# Mutating a minibinder against a Flammeovirga DUF3299 protein

The target is a DUF3299 domain-containing protein from Flammeovirga.

Target sequence: MKFLYIASLFFLILSTSSWAQISPEEVWKTLSHVEMKTYMDETLGFEVSEPIFGGEVEMIDGSMITISGYILPVDSEDGTSILSYMAFANCFFCGNAGPETVMELDTPKRQNLVNKKVIVKGRLELNRDDFFSLIYRLKNTEIVEVLN

Starting binder: MKRRRVERVKAEVLPDGRVEVTVGDRVYILQATEDGWIFQLSDLLKAGYTPEEALEVARILLELLREETGRPVAARLSRDGFGAVIEFELLEPR

Structure prediction before any mutation:
């Protein structure tokens, strides 16, 4: 008798644990917690700016995330897609937007998705050391939904 | 296509204050800023240069800008939404 109602209470708790996840758009707010710090690199002979990730960002490094944004009309160096918080048409100032507003996807850019808003899922990877890649990368990327 | 060291890097300050940079057979226009210039180094990677070659261009360009202006110039490597960027800052004379 007591085990049955304990099991039912445990089941109810598990049922109520299906809370709504953070919205895919709101993930960018978490990713905004990064500072760029500048150091003199004596080997290179000039200053270098590096990302210092906040605790919230560090906590999700390596985690599966679901995030939404726009597929940019530009390629990454290796021909993969770039996901942006802002649409390219509204982002005349993408060069002025900080590195925290974009993410490399590990999937080839597809022309039919350029400038569309999508929801993607993948494993977040923080890039600390490679100056010629973006600071955020998504591994094992899946397109979950094309929104428009 | 031979593996190449960075060659034929030239810089010219234009009448409007921008800098025209030649790297091999390609021409780039640096955008002027309040205190200097910005070069999108990711454009060199798109042209087929390695990261090491792009950094070599940046070092050569830093020296050329010092020669062209006759003033101290500092450089800072960073990243924006398009990739690696180097910003040159024209400093006050010593």
């Amino acid at each position: 008798m007591k085990f049955l109602y304990i099991a039912s209470l445990f089941f109810l708790i598990l049922s109520t644990s299906s809370w709504a996840q953070i919205s895919p758009e709101e993930v960018w707010k978490t990713l905004s917690h990064v500072e760029m710090k500048t150091y003199m690199d004596e080997t290179l002979g000039f200053e270098v700016s590096e990302p210092i990730f906040g605790g919230e960002v560090e906590m999700i490094d390596g985690s599966m995330i679901t995030i939404s944004g726009y597929i940019l009309p530009v390629d990454s160096e290796d021909g993969t897609s770039i996901l942006s918080y802002m649409a390219f048409a509204n982002c005349f100032f993408c060069g002025n937007a900080g590195p925290e507003t974009v993410m490399e996807l590990d999937t080839p850019k597809r022309q039919n998705l350029v400038n569309k808003k999508v929801i993607v899922k993948g494993r977040l990877e923080l890039n600390r050391d490679d100056f010629f890649s973006l600071i955020y990368r998504l591994k094992n990327t899946e397109i979950v939904e094309v929104l428009n | 296509m031979k593996r190449r060291r960075v060659e034929r890097v030239k810089a010219e300050v234009l009448p409007d204050g921008r800098v025209e940079v030649t790297v091999g057979d390609r021409v780039y226009i640096l955008q002027a800023t309040e205190d200097g210039w910005i070069f999108q180094l990711s454009d060199l990677l798109k042209a087929g240069y390695t990261p090491e070659e792009a950094l070599e261009v940046a070092r050569i360009l830093l020296e050329l800008l010092r020669e062209e202006t006759g003033r101290p110039v500092a450089a800072r490597l960073s990243r924006d939404g398009f990739g690696a960027v180097i910003e040159f800052e024209l400093l006050e004379p010593r």

All structures here are computer models, and the effects on binding are predicted from their interfaces rather than measured.

## Trial 1: P51T and D80L

With P51T and D80L, affinity probably stays level with the template, meaning the best design so far, which for now is the starting binder. In the binder's second helix, threonine rests against the target's F132 just as proline did. On the fifth strand, D80 only grazes the target's P99 and L134, and leucine makes similarly faint contact with F92 and F93. Neither new side chain finds much to add, and the template stays.

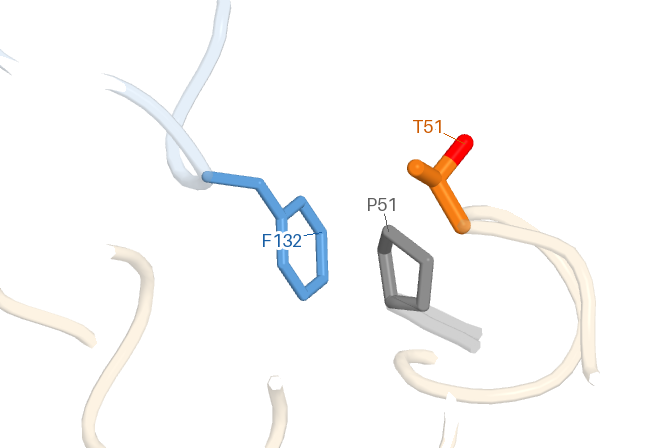
P51T beside the target's F132, with the old side chain in gray, the new one in orange and target residues in blue. Here and below, any dashes link polar atoms that lie close in one sampled model; the text goes by what most predictions agree on, which may be fewer bonds.

## Trial 2: L45F and A54Y

Given L45F and A54Y, the binder is predicted to hold the target less strongly. L45, in the first helix, touches both E77 and F132 of the target, but phenylalanine keeps only E77. Tyrosine at 54, in the second helix, still meets F132 as alanine did. Two added rings may crowd this patch, though the loss can't be assigned to either alone. Both mutations are discarded.

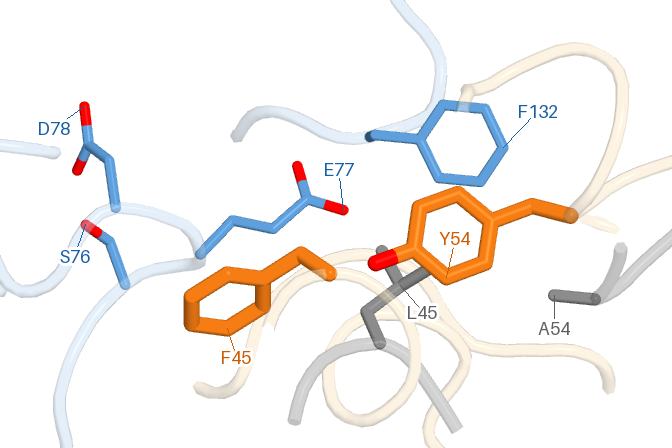
L45F and A54Y with the target's S76, E77, D78 and F132.

## Trial 3: P51L

The P51L variant is one to drop, with far weaker predicted binding. Proline sat against the target's F132, and with leucine the model no longer places the binder with confidence. That leaves no contacts to explain the result. Threonine was tolerated here in trial 1, so proline itself does not seem essential.

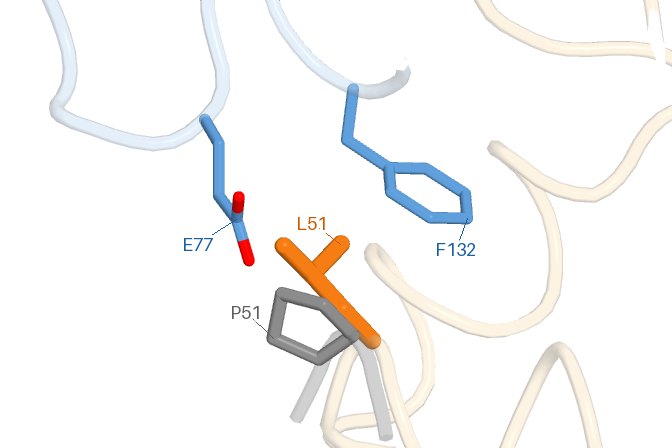
P51L with the target's E77 and F132.

## Trial 4: R79Y

The prediction for R79Y is neutral. On the binder's fifth strand, R79 lies against the target's P51, F131 and I135 and hydrogen-bonds to the backbone of D130. Tyrosine exchanges all of this for contact with L134, while the binder's R76 gains a salt bridge to the target's E47. The gains and losses may cancel, and the template is unchanged.

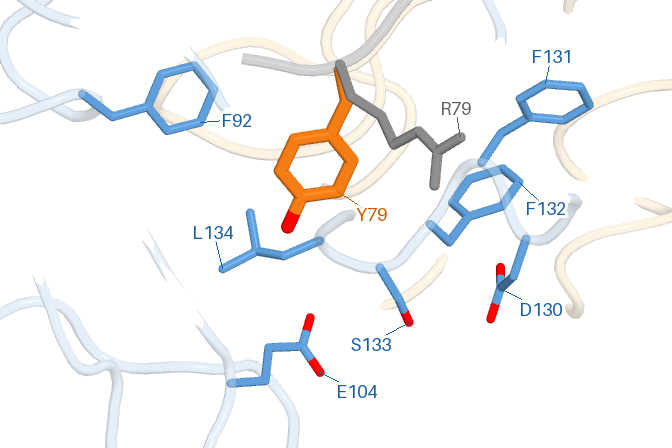
R79Y among target residues including D130, F131, F132 and L134.

## Trial 5: D80N

D80N tightens the binder's predicted grip. Where aspartate merely brushed the target's P99 and L134, asparagine settles against G95 and forms a hydrogen bond with its backbone. The two side chains are nearly the same size, but the amide is uncharged and can donate a hydrogen bond, which plausibly suits exposed backbone better. This variant becomes the template.

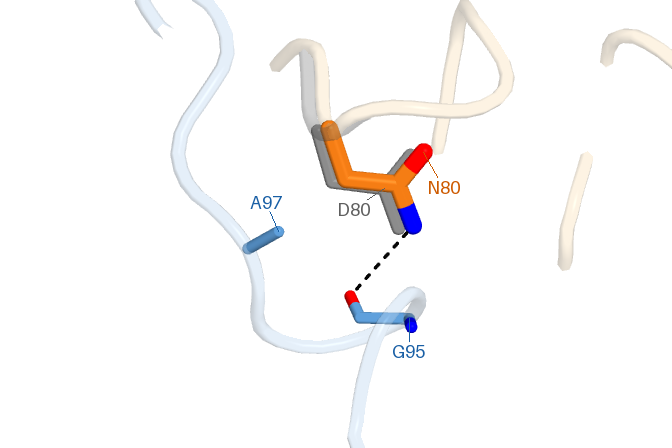
D80N near the target's G95 and A97.

## Trial 6: S42L and P51E

The affinity of the S42L and P51E variant probably matches the template's. In the first helix, leucine makes real contact with the target's E77, which serine hardly reached. Glutamate at 51 keeps the contact with F132 but brings a negative charge close to the target's acidic E77 and D130. Extra packing may offset that repulsion, or both effects may be small. Neither mutation is kept.

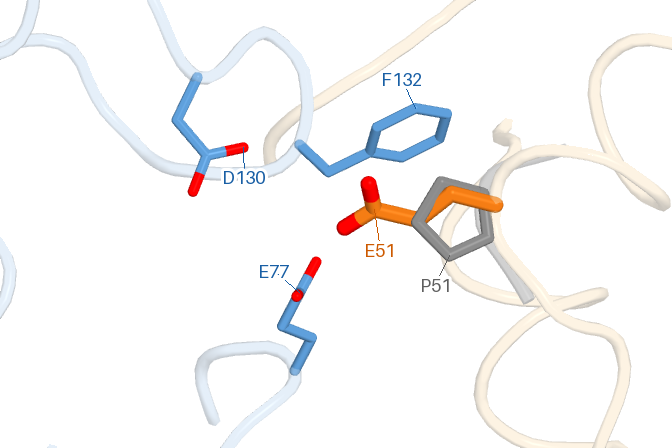
P51E with the target's E77, D130 and F132.

## Trial 7: K46R and F82L

If the binder takes K46R and F82L, it is expected to bind about as strongly as before. Arginine, in the first helix, turns lysine's glancing contact with the target's D75 into a hydrogen bond to that residue's backbone. The binder's loop residue F82 touches V74, F88, C94 and G95, whereas leucine shifts to F92 and F93. This greasy region appears to accept either hydrophobic side chain, and the template stands.

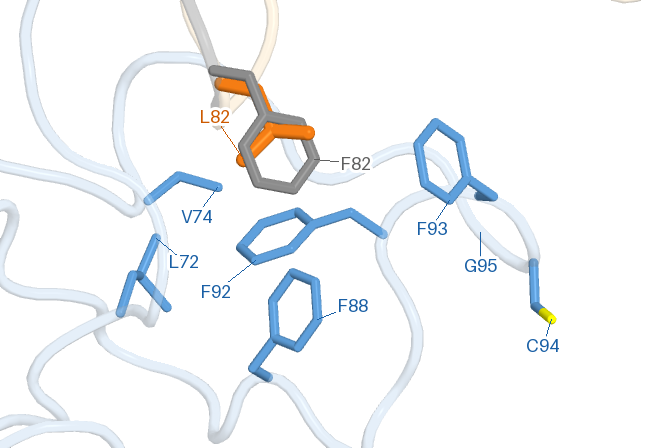
F82L among target residues including V74, F88, F92, F93, C94 and G95.

## Trial 8: R59W and I86Y

R59W with I86Y is a pair to discard, as predicted binding falls sharply. In the template, R59 on the second helix and I86 on the sixth strand both touch the target's F46, and R59 also hydrogen-bonds to the backbone of L44. The variant yields no reliable model of the complex. Two bulky aromatics may not fit around F46, but either one could be responsible.

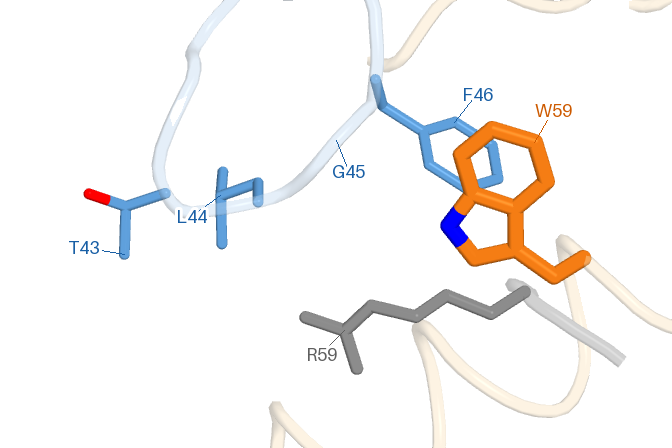
R59W beside the target's T43, L44, G45 and F46.

## Trial 9: A54I and G81A

Together, A54I and G81A are computed to stabilize binding. Isoleucine keeps alanine's contact with the target's F132 and offers the ring more hydrophobic surface. In the binder's loop, A81 retains glycine's backbone hydrogen bond with the target's A97, and its methyl group adds packing against A97 and V102. Both look like modest ways to fill space, though this trial can't divide the credit. Both enter the template.

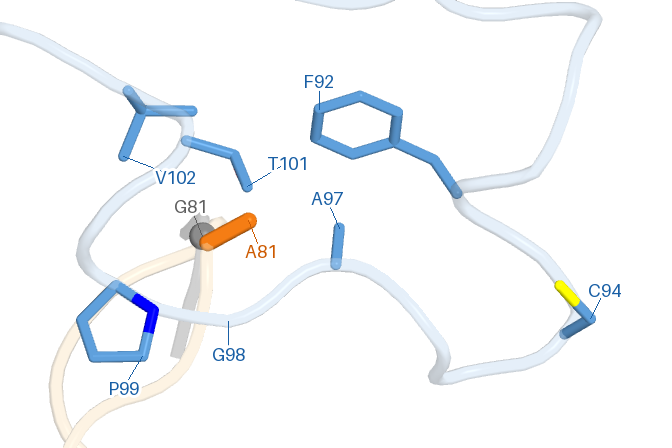
G81A among target residues including A97, G98, P99 and V102.

## Trial 10: R76K and L77V

Introducing R76K and L77V loosens the modelled grip. Both sit on the binder's fifth strand, which pairs with the target strand carrying E47 and S49. Lysine still touches T38 and E47, but loses arginine's salt bridge to E47 and its contact with S49. Valine preserves the backbone hydrogen bonds and the packing with F46 and F131, but no longer reaches V48. The strands remain paired, so the cost likely lies in side-chain contacts. The pair is dropped.

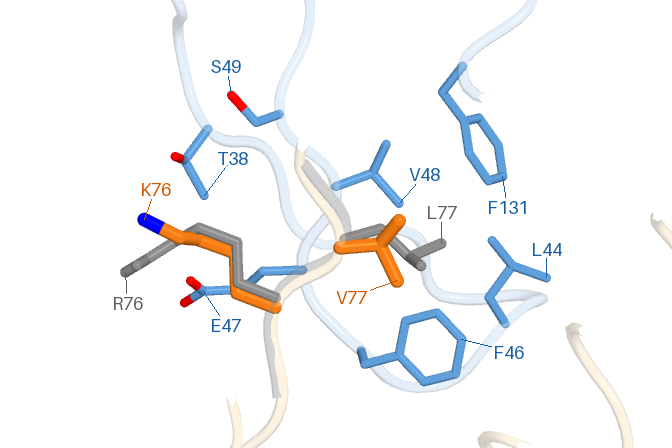
L77V and R76K with target residues including T38, F46, E47, V48, S49 and F131.

## Trial 11: N80Q

The N80Q variant's affinity probably sinks below the template's. In the current template's model, N80 lacks its earlier bond to G95 and only skims the target's A97, G98, P99 and L134. Glutamine skims just the last two, and the neighboring R79 trades a hydrogen bond to the target's backbone at S133 for one at R128. The longer amide may fit less well, but such faint contacts explain little. N80 stays.

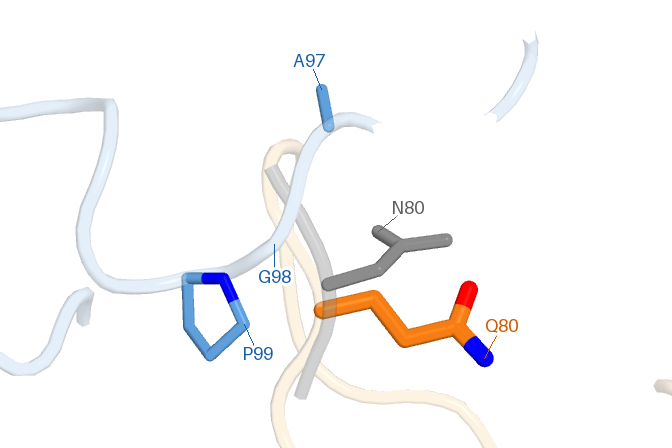
N80Q near the target's A97, G98 and P99.

## Trial 12: I54L and A81L

Changed by I54L and A81L, the binder is expected to bind more weakly. Position 54 touches the target's F132 either way. Leucine at 81 keeps V102 and reaches F92, but gives up both the packing and the backbone hydrogen bond with A97. A larger side chain may push the loop out of place, although I54L could contribute too. The template keeps I54 and A81.

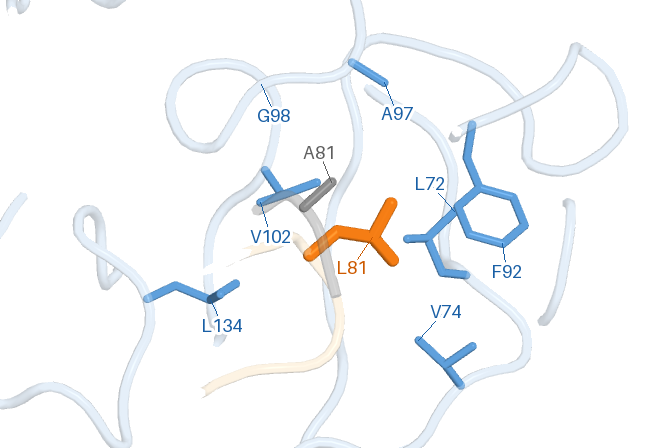
A81L among target residues including F92, A97 and V102.

## Trial 13: N80D and A81G

The N80D and A81G variant is set aside, with lower predicted affinity. It restores two starting residues while retaining I54. Aspartate, like asparagine in this template, makes only light contacts. Glycine keeps the backbone bond to the target's A97 but loses the packing against A97 and V102. The result agrees with trial 5 and shows that I54 alone does not match the template.

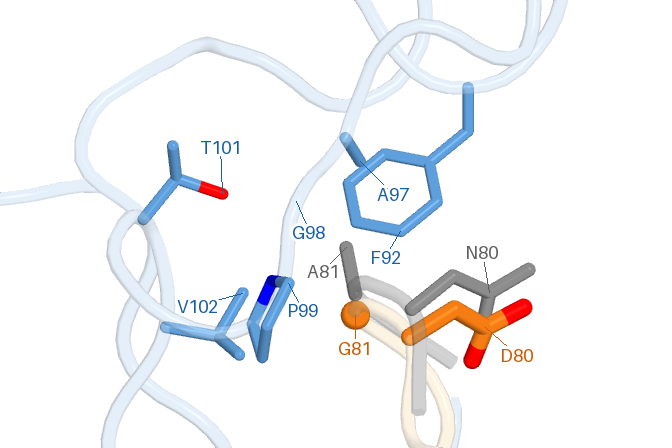
A81G and N80D with target residues including A97, G98, P99 and V102.

## Trial 14: L77K

L77K comes out neutral for predicted binding. Lysine preserves the backbone hydrogen bonds to the target's E47 and S49 and the contact with F131, while swapping F46 and V48 for L44. Its long aliphatic stem may stand in for leucine. Since V48 is lost here without penalty, that contact alone is unlikely to explain trial 10. L77 remains in the template.

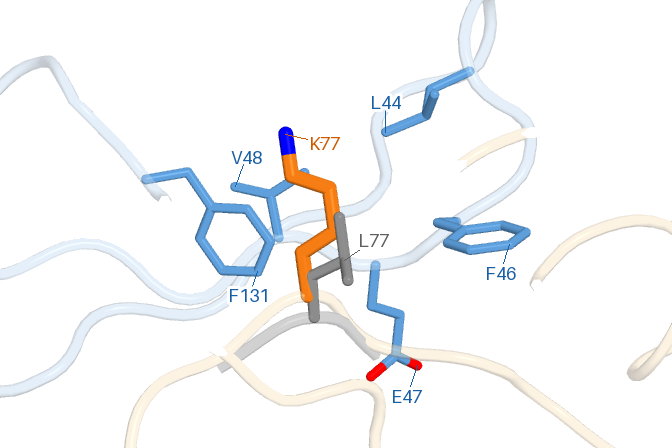
L77K with the target's L44, F46, E47, V48 and F131.

## Trial 15: R59Q and R79Q

R59Q and R79Q strengthen the computed hold on the target. Q59 keeps arginine's hydrogen bond to the backbone of the target's L44. At 79, glutamine replaces bonds to the backbone of D130 and S133 with one to the backbone of F131, still packs against F131, and touches P99 instead of I135. Shorter, neutral side chains may satisfy these backbone groups with less flexibility to lose, but neither mutation is tested alone. Both are carried forward.

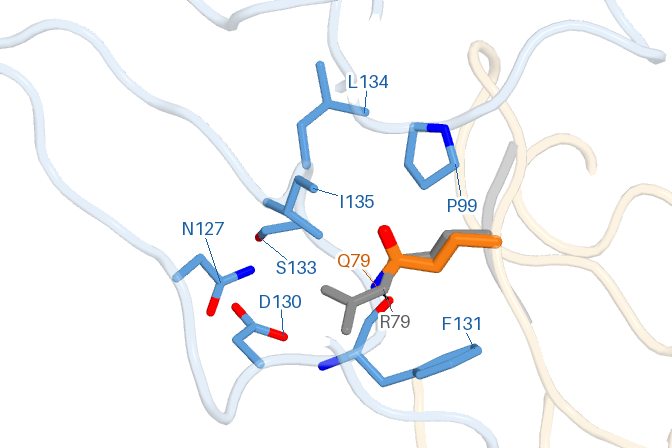
R79Q among target residues including P99, D130, F131, S133 and I135.

## The resulting design

The best design overall is the variant from trial 15: MKRRRVERVKAEVLPDGRVEVTVGDRVYILQATEDGWIFQLSDLLKAGYTPEEILEVAQILLELLREETGRPVAARLSQNAFGAVIEFELLEPR

It carries A54I, R59Q, R79Q, D80N and G81A, and is predicted to bind far better than the starting binder. Its interface is modelled with confidence, and N80 again bonds to the target's G95.

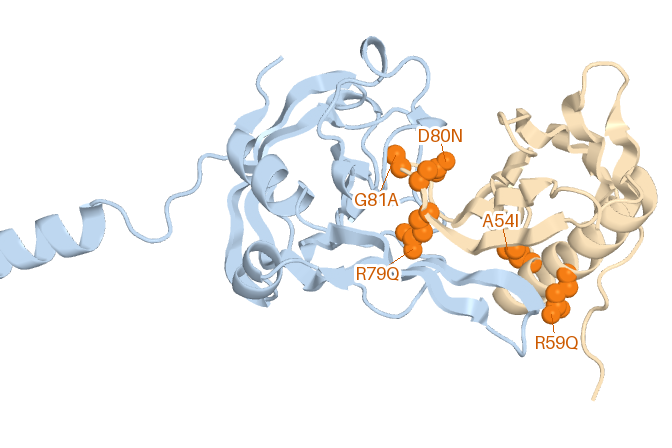
The final complex, with the target in pale blue, the binder in pale orange and side chains that differ from the start as orange spheres.

## What this target wants from a binder

The predictions favor a binder strand whose backbone, at A75 and L77, pairs with the target's E47 and S49, with arginine retained at 76. Mostly nonpolar side chains surround two aromatic sites on the target. The binder's L45, P51, I54, L55 and A84 meet F132, while A58, A75, L77 and I86 meet F46. Position 77 also accepts lysine.

Where the target offers backbone to bond with, the models favor neutral amides: glutamine at 59 and 79, judged as a pair, and asparagine rather than aspartate or glutamine at 80. A small alanine suits 81, beside the target's A97 and V102, and 82 appears to take phenylalanine or leucine.

The predictions argue most strongly against leucine at 51 and against R59W with I86Y. They also disfavor paired aromatics at 45 and 54, paired leucines at 54 and 81, and shortening 76 and 77 together.